The starting design is a 69-residue minibinder that lays two helices against UDP-4-amino-4,6-dideoxy-N-acetyl-beta-L-altrosamine N-acetyltransferase from Bacillaceae. The structures and binding changes described here are all computed, with none measured at the bench.

Target: MAQLIDYELITINETYLSLLLKWRNSDHIRAHMYSDHRITMEEHRNWYSKVQTDDTVMVKVCCYQGCPIGVVNINDINRKHERCYWGFYIGDVNAPKGSGTMMGILALDFIFKELKIRKLCAEVIDFNEKSFHYHKKLGFVPEGRFRNHITKNGNEVDVIPMALFADRWEEAKNNLLSRHSSS

Starting design: MRRFSRSGRERRMLNRARRFLLQFGRDSRGGDGRRELFSLFRAQVDFYRRRGLDVRELVELFAEVVFSQ

Here is the predicted structure of the unmutated complex.
């Protein structure tokens, strides 16, 4: 059974650039992005350079037993309002069962405890039922519906804004750890 | 006396590392891919060392991966 102690978040560095590009350009990851555009290595290196100097963005690589399995993007970090957004994906199709939950726990601990965020926001495309369920499982609550907010594959689709507050995270985390160990 | 369960866990970790490195090497052929493969191997060594695990078998496994490329 995969355990939380086997996972770690590592700040992105050049070691991970080729792997992240491959993941980002894969069909299963692109299907759930706002943009369906394939990214060139030049565009990817430009993005990395911006990440290195933009204090409103952080990118973490999630590793299981030293092997990269996923990415957490923390963006729009607003220190005045103690609010940010996040996005994530599991890139390694062979990642252990439950890796998304373990990555989420590590990321939310970092966001709420290290970054001292009060309100964590997410935007979920309405047809992405897995992401919606995942966010609900982590304790996020919907805050509305942005009608026809983006265009995806020639269709206008809704986006569901969701949020999780710092003062609710420890309870949500304990519930997650209980459910993961049961069965 | 041997500690069987500890050896079994370490073997499963090594097999996962092997599968990852082989897949990454296959997908990232070329000079840059080899350098990145070596860098990912070093990250795995660092993980083992932080956990007090013996890195010698990991090094031997990496050599096997390199020869299979």
């Amino acid at each position: 059974m995969a355990q939380l102690i086997d996972y770690e978040l590592i700040t992105i560095n050049e070691t991970y650039l080729s792997l992240l590009l491959k993941w980002r350009n894969s069909d299963h990851i692109r299907a759930h992005m706002y943009s369906d555009h394939r990214i060139t290595m030049e565009e990817h290196r430009n993005w990395y350079s911006k990440v290195q100097t933009d204090d409103t963005v952080m990118v973490k690589v999630c590793c299981y037993q030293g092997c990269p399995i996923g990415v957490v993007n923390i963006n729009d970090i607003n220190r005045k309002h103690e609010r940010c957004y996040w996005g994530f994906y599991i890139g390694d199709v062979n990642a252990p069962k439950g890796s998304g939950t373990m990555m989420g726990i590590l990321a939310l601990d970092f966001i709420f405890k290290e970054l001292k965020i009060r309100k964590l926001c997410a935007e979920v495309i309405d047809f992405n039922e897995k992401s919606f369920h995942y966010h609900k499982k982590l304790g996020f609550v919907p805050e509305g519906r942005f009608r026809n907010h983006i265009t995806k594959n020639g269709n206008e689709v809704d986006v569901i804004p969701m949020a999780l507050f710092a003062d609710r995270w420890e309870e949500a985390k304990n519930n997650l750890l209980s459910r993961h160990s049961s069965s | 006396m041997r500690r069987f369960s500890r050896s079994g866990r370490e073997r499963r970790m090594l097999n996962r590392a092997r599968r990852f490195l082989l897949q990454f090497g296959r997908d990232s052929r070329g000079g840059d891919g080899r350098r990145e493969l070596f860098s990912l191997f070093r990250a795995q060594v660092d993980f083992y060392r932080r956990r007090g695990l013996d890195v010698r078998e990991l090094v031997e496994l990496f050599a096997e991966v390199v020869f299979s490329q």

The binder's first helix runs from Arg9, which pairs with target Asp6, to Asp27, which pairs with target Lys22. The second lies alongside, from Glu36 at target Ser18 to Arg51 at target Ile5. Both rest on the target's Tyr64 to Pro68 segment, where two strands are joined by a turn at Gln65 and Gly66. Each mutation is made in the binder and compared with the working design, the best so far.

Arg12→His changes a first-helix residue that has no lasting contact with the target. The variant ranks about the same and is not kept. Histidine makes no contact either, so this position probably contributes little to the interface.

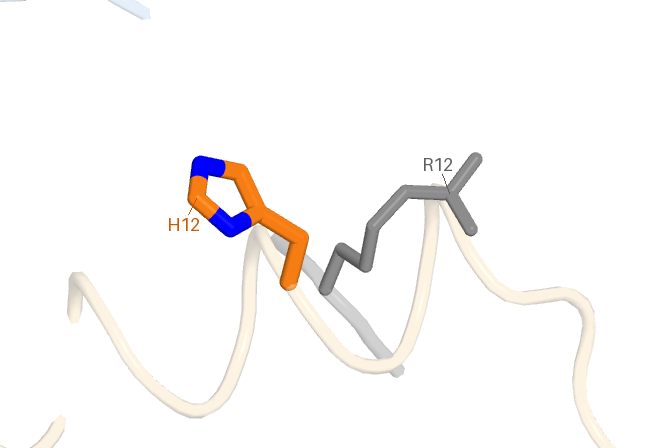
Arg12→His has no target residue near enough to draw; in the close-ups the old side chain is gray, the new one orange and target residues blue. In every panel, a dashed line is a polar contact in that particular model; the description keeps to bonds found in a majority of the models.

Phe47→Lys replaces a second-helix ring that lies over target Gln65 and Gly66. Predicted binding is worse, and the binder can no longer be placed reliably. Glycine leaves the backbone of the turn exposed, and a flat ring likely covers it better than a flexible, charged chain.

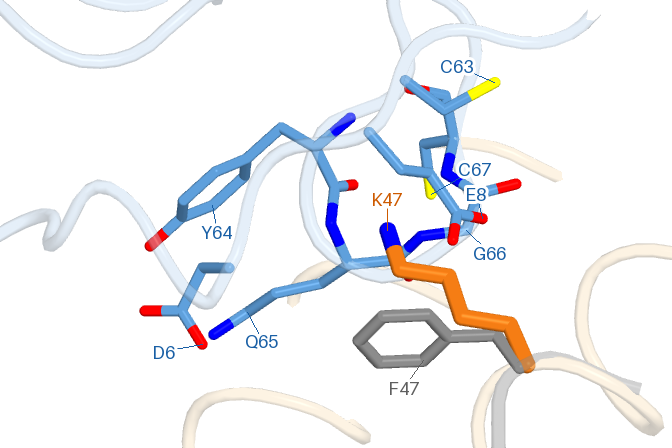
Phe47→Lys, overlaid on the earlier pose, with target Asp6, Glu8 and Cys63 to Cys67.

Phe24→Leu alters a first-helix residue that only grazes target Leu19. The ranking hardly moves, and Phe24 stays. Leucine makes no consistent contact, but in this pose there seems to have been little to lose.

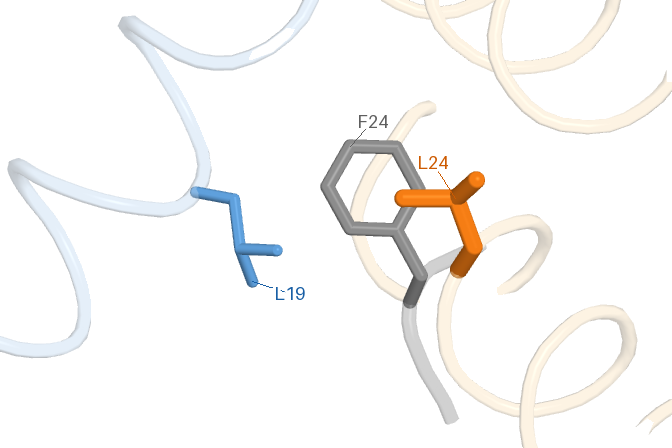
Phe24→Leu beside target Leu19.

Gln44→Asp acts on the second helix, where glutamine rests against target Gly66. This variant ranks worse, and its placement is uncertain. Aspartate is shorter and charged, and may pay for shedding water beside a turn that offers it no positive partner.

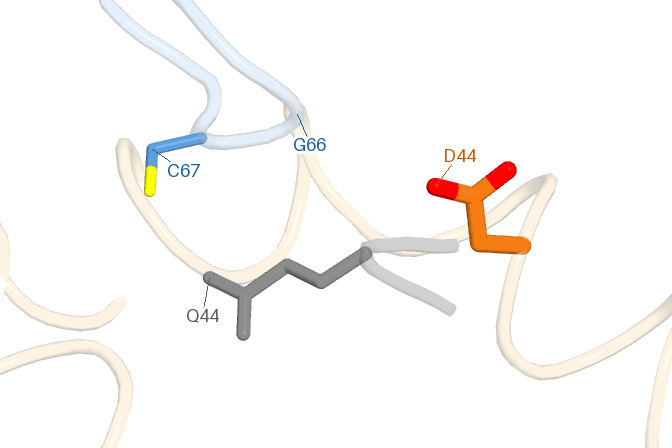
Gln44→Asp, overlaid on the earlier pose, with target Gly66 and Cys67.

Leu40→Thr, one helical turn away, changes a side chain nestled among target Thr15, Tyr16 and Pro68. It is predicted to bind worse, with no dependable docking arrangement. Threonine is smaller, more polar and less suited to a helix, any of which could explain the loss on this largely nonpolar patch.

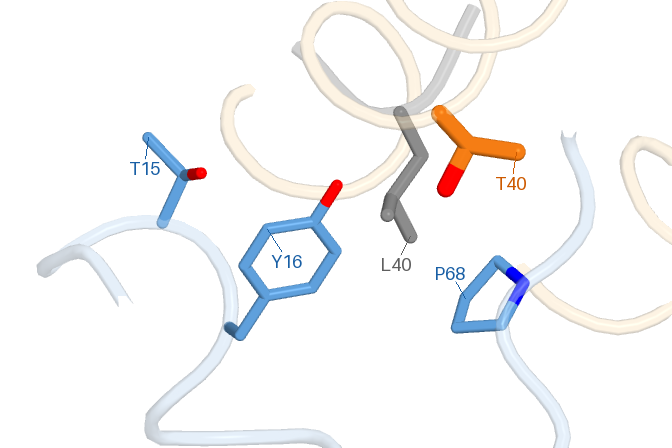
Leu40→Thr among target Thr15, Tyr16 and Pro68.

Arg51→Phe swaps out the second-helix residue that hydrogen-bonds to the backbone of target Ile5. The variant ranks worse and leaves the binder's position in doubt. A phenyl ring cannot donate that hydrogen bond, which may be part of the cost.

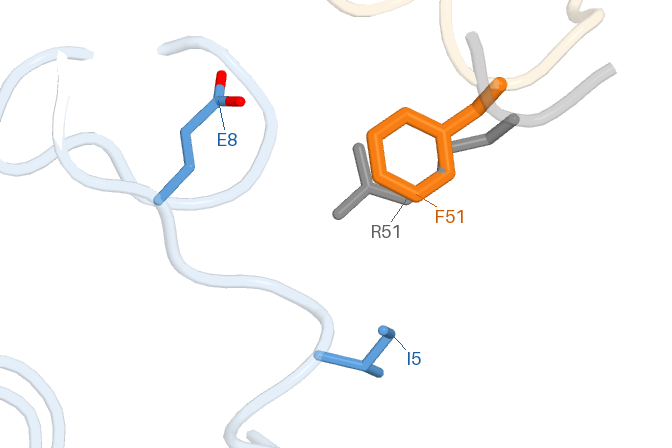
Arg51→Phe near target Ile5 and Glu8.

Glu36→Ala removes a second-helix hydrogen bond to target Ser18. Predicted binding is essentially unchanged, so the mutation is not carried forward. Alanine just brushes Ser18, while binder Arg16 picks up target Cys67. The hydrogen bond is probably worth little, as is common where water can substitute for either partner.

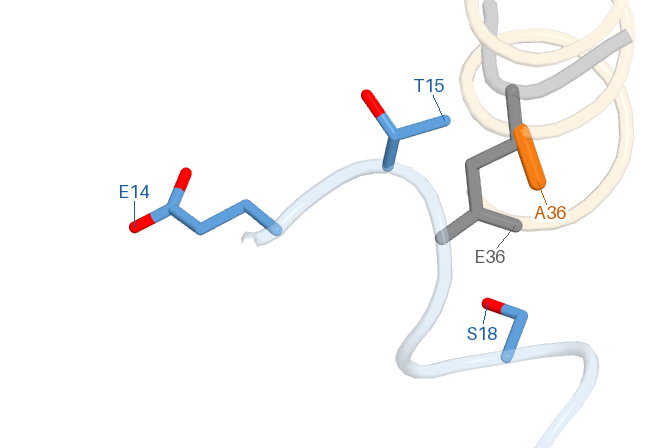
Glu36→Ala with target Glu14, Thr15 and Ser18.

Gln44→Met returns to the glutamine facing target Gly66. It ranks far better and becomes the working design. Methionine touches both Gly66 and Cys67, suggesting that a nonpolar chain fits against the turn better than an amide. Elsewhere, binder Asp32 gains a salt bridge to target Arg45 and binder Leu40 loses target Thr15 and Tyr16, so the effect may extend beyond the turn.

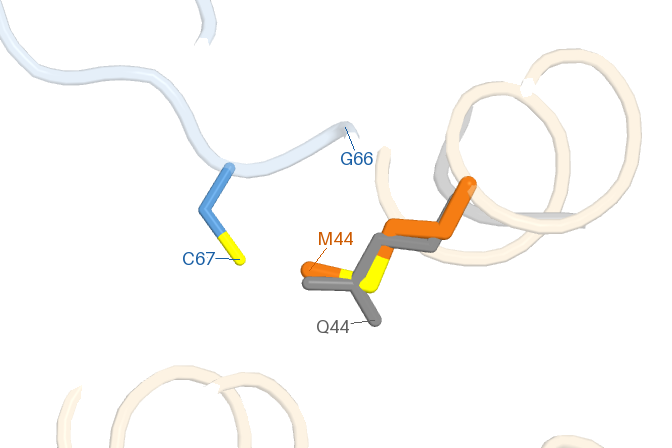
Gln44→Met against target Gly66 and Cys67.

Arg16→Leu changes a first-helix residue that now lies along target Tyr64, Cys67 and Pro96 and hydrogen-bonds to the backbone of Asn94. The variant is predicted to bind far worse and has no well-defined placement. Leucine cannot make the hydrogen bond, and its forked end may fit poorly here, though without a trustworthy structure neither explanation can be singled out.

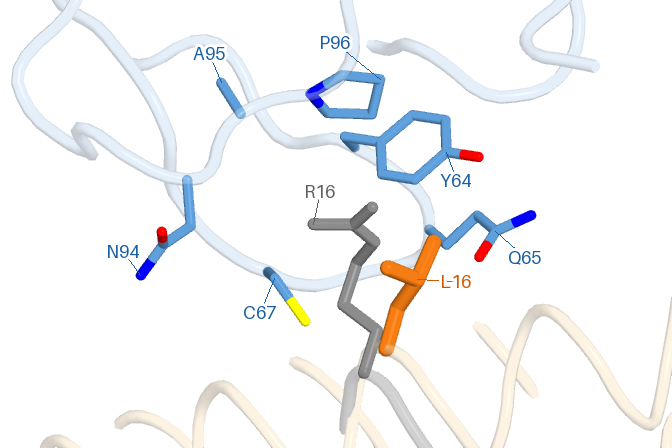
Arg16→Leu with target Tyr64, Gln65, Cys67 and Asn94 to Pro96.

Arg51→Lys keeps the positive charge on the side chain bonded to the backbone of target Ile5. It ranks worse. The hydrogen bond survives, and binder Phe20 and Leu40 gain target Leu19 and Thr15 respectively, but binder Phe47 loses a contact with target Asp6. Since both replacements fall short, arginine's reach and broad guanidinium group seem to matter beyond simply supplying a charge or a donor.

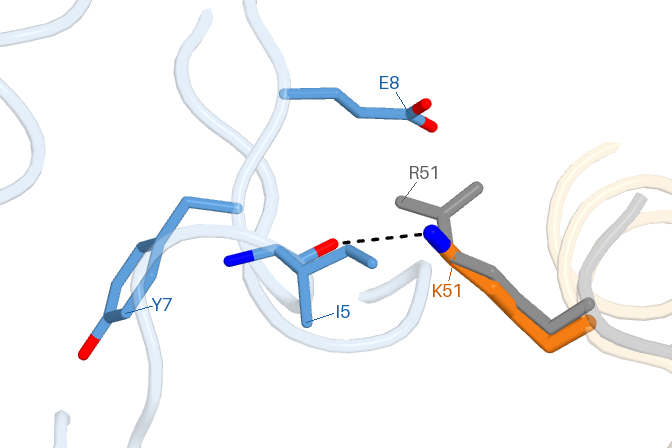
Arg51→Lys beside target Ile5, Tyr7 and Glu8.

Met13→Thr shortens a first-helix side chain that leans on target Gln65. The ranking is far worse. Threonine still touches Gln65 and even adds a hydrogen bond to it, while binder Met44 loses target Cys67. Methionine's long nonpolar chain probably helps seat both helices on the turn in a way the new bond cannot replace.

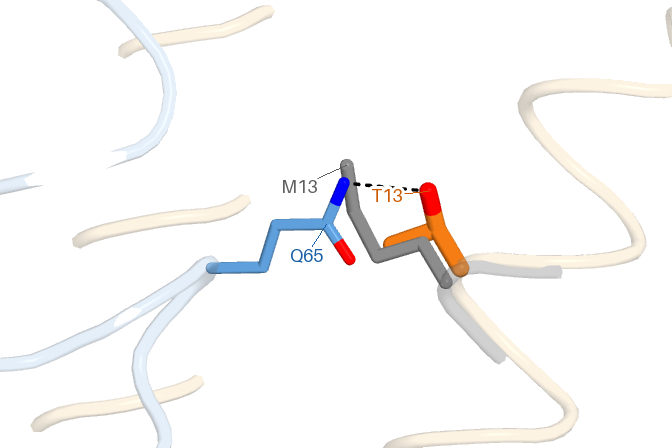
Met13→Thr next to target Gln65.

Arg16→Gln puts a neutral, polar residue in place of the arginine spanning target Tyr64, Cys67, Asn94 and Pro96. Predicted binding is far worse. Glutamine retains only Tyr64, and binder Asp32, Glu36 and Leu40 lose target Arg45, Thr15 and Pro68 respectively. Binder Phe24 gains target Leu19 and binder Arg51 gains target Glu8, but the wider rearrangement appears to be a poor trade.

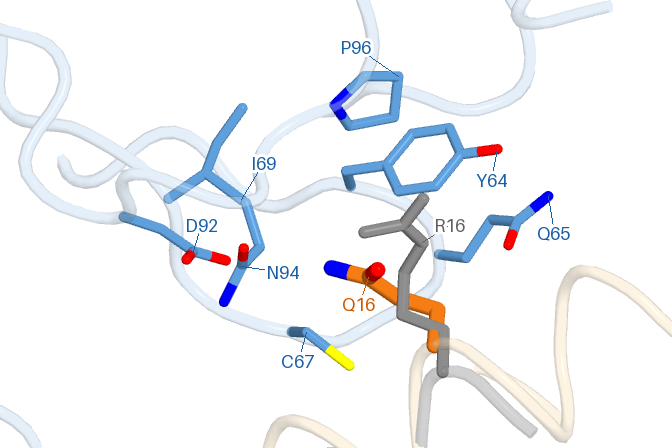
Arg16→Gln with target Tyr64, Gln65, Cys67, Asp92, Asn94 and Pro96.

Arg9→Leu removes the charge from the first-helix residue paired with target Asp6. This variant ranks far worse. Leucine finds no stable contact, and a new one between binder Phe24 and target Leu19 does not compensate. The salt bridge likely secures this end of the helix.

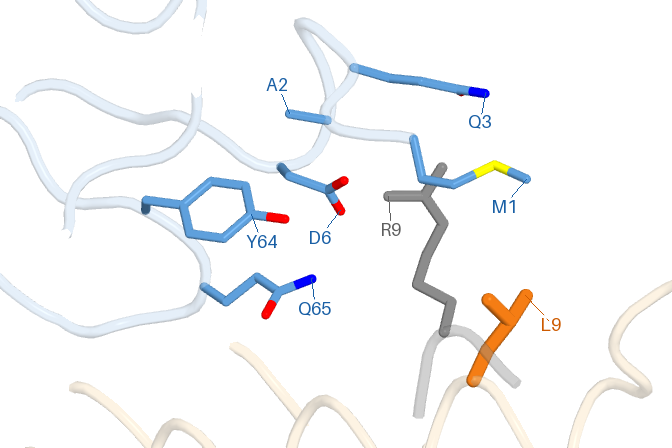
Arg9→Leu near target Met1 to Gln3, Asp6, Tyr64 and Gln65.

Met44→Ile exchanges one nonpolar residue for another over target Gly66 and Cys67. It is predicted to bind better and takes over as the working design. Isoleucine keeps both contacts, and binder Arg19, Phe20 and Phe24 gain target Asn94, Asp92 and Leu19 respectively, although binder Leu40 lets go of target Pro68. The stiffer, more compact side chain may let the first helix settle closer.

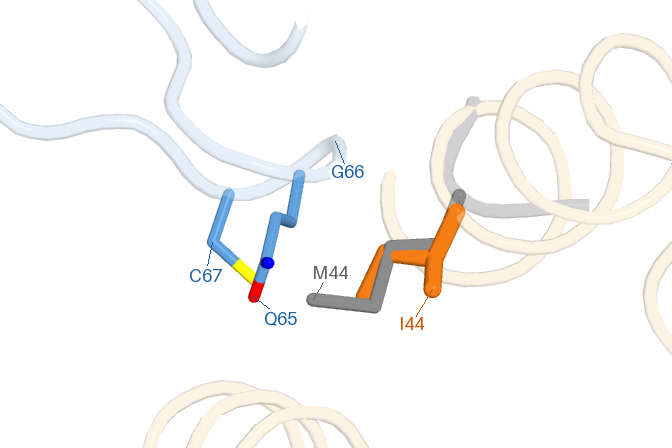
Met44→Ile with target Gln65, Gly66 and Cys67.

Ser39→Gly strips away a second-helix side chain that rests on target Thr15. The variant ranks better, and the working design now carries Gly39 with Ile44. Glycine only skims Thr15 and no new contact appears, so the contacts do not explain the gain. Relief of slight crowding is possible, despite glycine's usual cost to a helix.

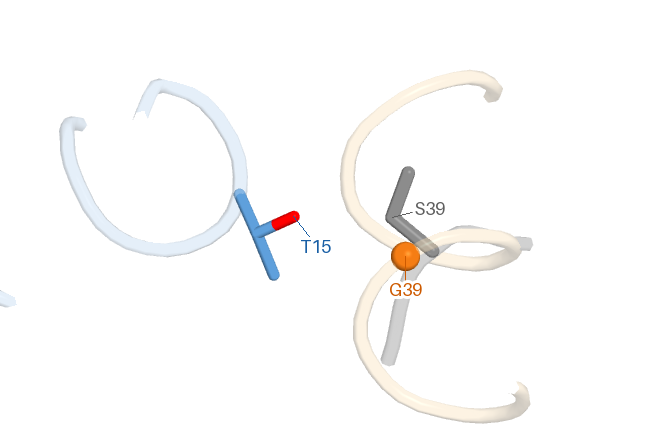
Ser39→Gly beside target Thr15.

Phe24→Val shrinks a residue that now sits properly against target Leu19. Predicted binding is worse, and the binder shifts. Valine scarcely reaches Leu19, binder Arg16 loses target Cys67, and binder Glu36 loses its hydrogen bonds to target Ser18. Binder Asp27 and Asp32 gain contacts with target Lys22 and Met41, but binder Arg35 ends up near the like charge of target Arg45. Leucine was tolerated when this contact was marginal, so either size matters more now or valine is too short.

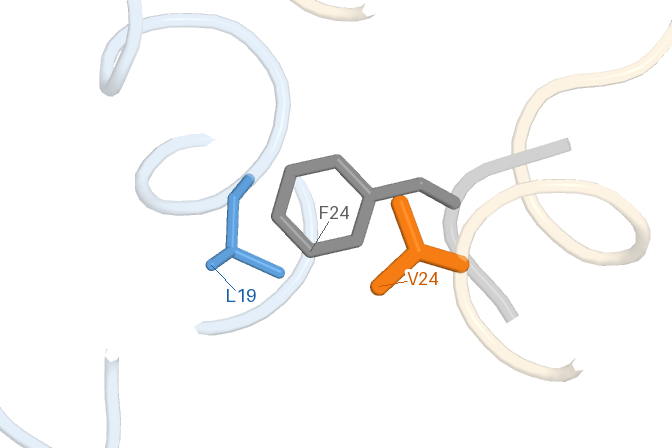
Phe24→Val at target Leu19, with the earlier binder superposed on the new pose.

Arg19→His changes a first-helix residue that by now forms a salt bridge with target Asp92 and touches Asn94. It ranks worse. Histidine, shorter and mostly uncharged, loses the bridge and hardly reaches Asn94. Binder Leu40 regains target Pro68, but binder Arg16 and Phe20 lose target Cys67 and Asp92, suggesting that Arg19 helps hold the helix against this loop.

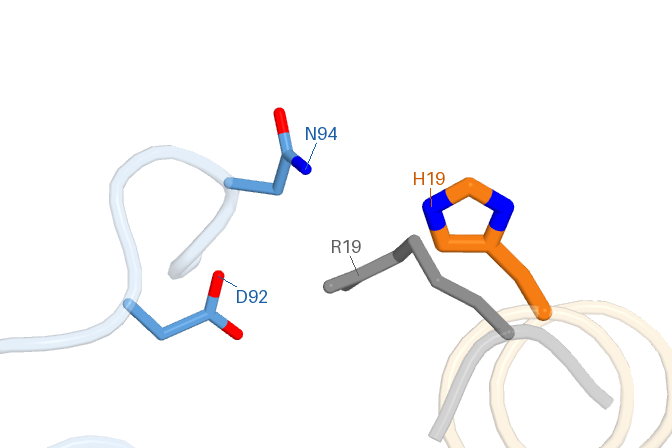
Arg19→His with target Asp92 and Asn94.

Arg16→Thr places a small, branched residue where arginine touches target Tyr64, Cys67 and Pro96 and bonds to the backbone of Asn94. The variant ranks about level with the working design, which keeps Arg16. Threonine holds Tyr64 and Cys67 but gives up Asn94 and Pro96, so that hydrogen bond is not essential here. Threonine may fit beside the strands better than leucine or glutamine, or the newer Arg19 contacts may cover the loss. Because the earlier variants lacked Ile44 and Gly39, the two explanations cannot be separated.

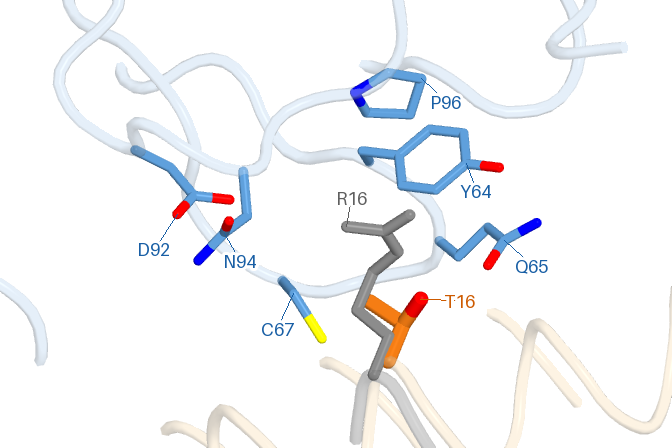
Arg16→Thr with target Tyr64, Gln65, Cys67, Asp92, Asn94 and Pro96.

The best design overall is Ser39→Gly + Gln44→Ile. It ranks far better than the start, and its interface is predicted with confidence.

Final design: MRRFSRSGRERRMLNRARRFLLQFGRDSRGGDGRRELFGLFRAIVDFYRRRGLDVRELVELFAEVVFSQ

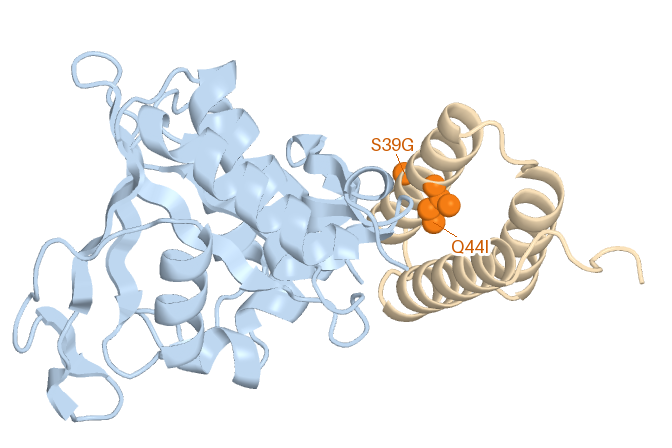
The final complex, with the target pale blue, the binder pale orange and the positions that differ from the start marked by orange spheres.

The predictions favor a binder that covers the target's Gln65 to Cys67 turn with nonpolar side chains: methionine at binder position 13, phenylalanine at 47 and, at 44, isoleucine ahead of methionine, with glutamine and aspartate behind. Around that center they favor long, positive side chains, with Arg9 at target Asp6, Arg19 at target Asp92 and Arg51 at the backbone of target Ile5, where even lysine falls short. Arginine is the safest choice at binder position 16, although threonine matches it in the final background.

Toward the target's Thr15 to Leu19 stretch, the predictions favor a large hydrophobic residue at binder position 24 and glycine over serine at 39. Leucine beats threonine at 40 in the starting design, though its contacts later fade. Positions 12 and 36 each tolerate the one change tried, while Phe20 and the final salt bridges from binder Asp27, Arg35 and Arg50 are not tested directly. The changes to avoid are putting charge directly on the turn, shortening the arginines at 9, 19 and 51, and trading nonpolar coverage for a small polar residue, even one that adds a hydrogen bond.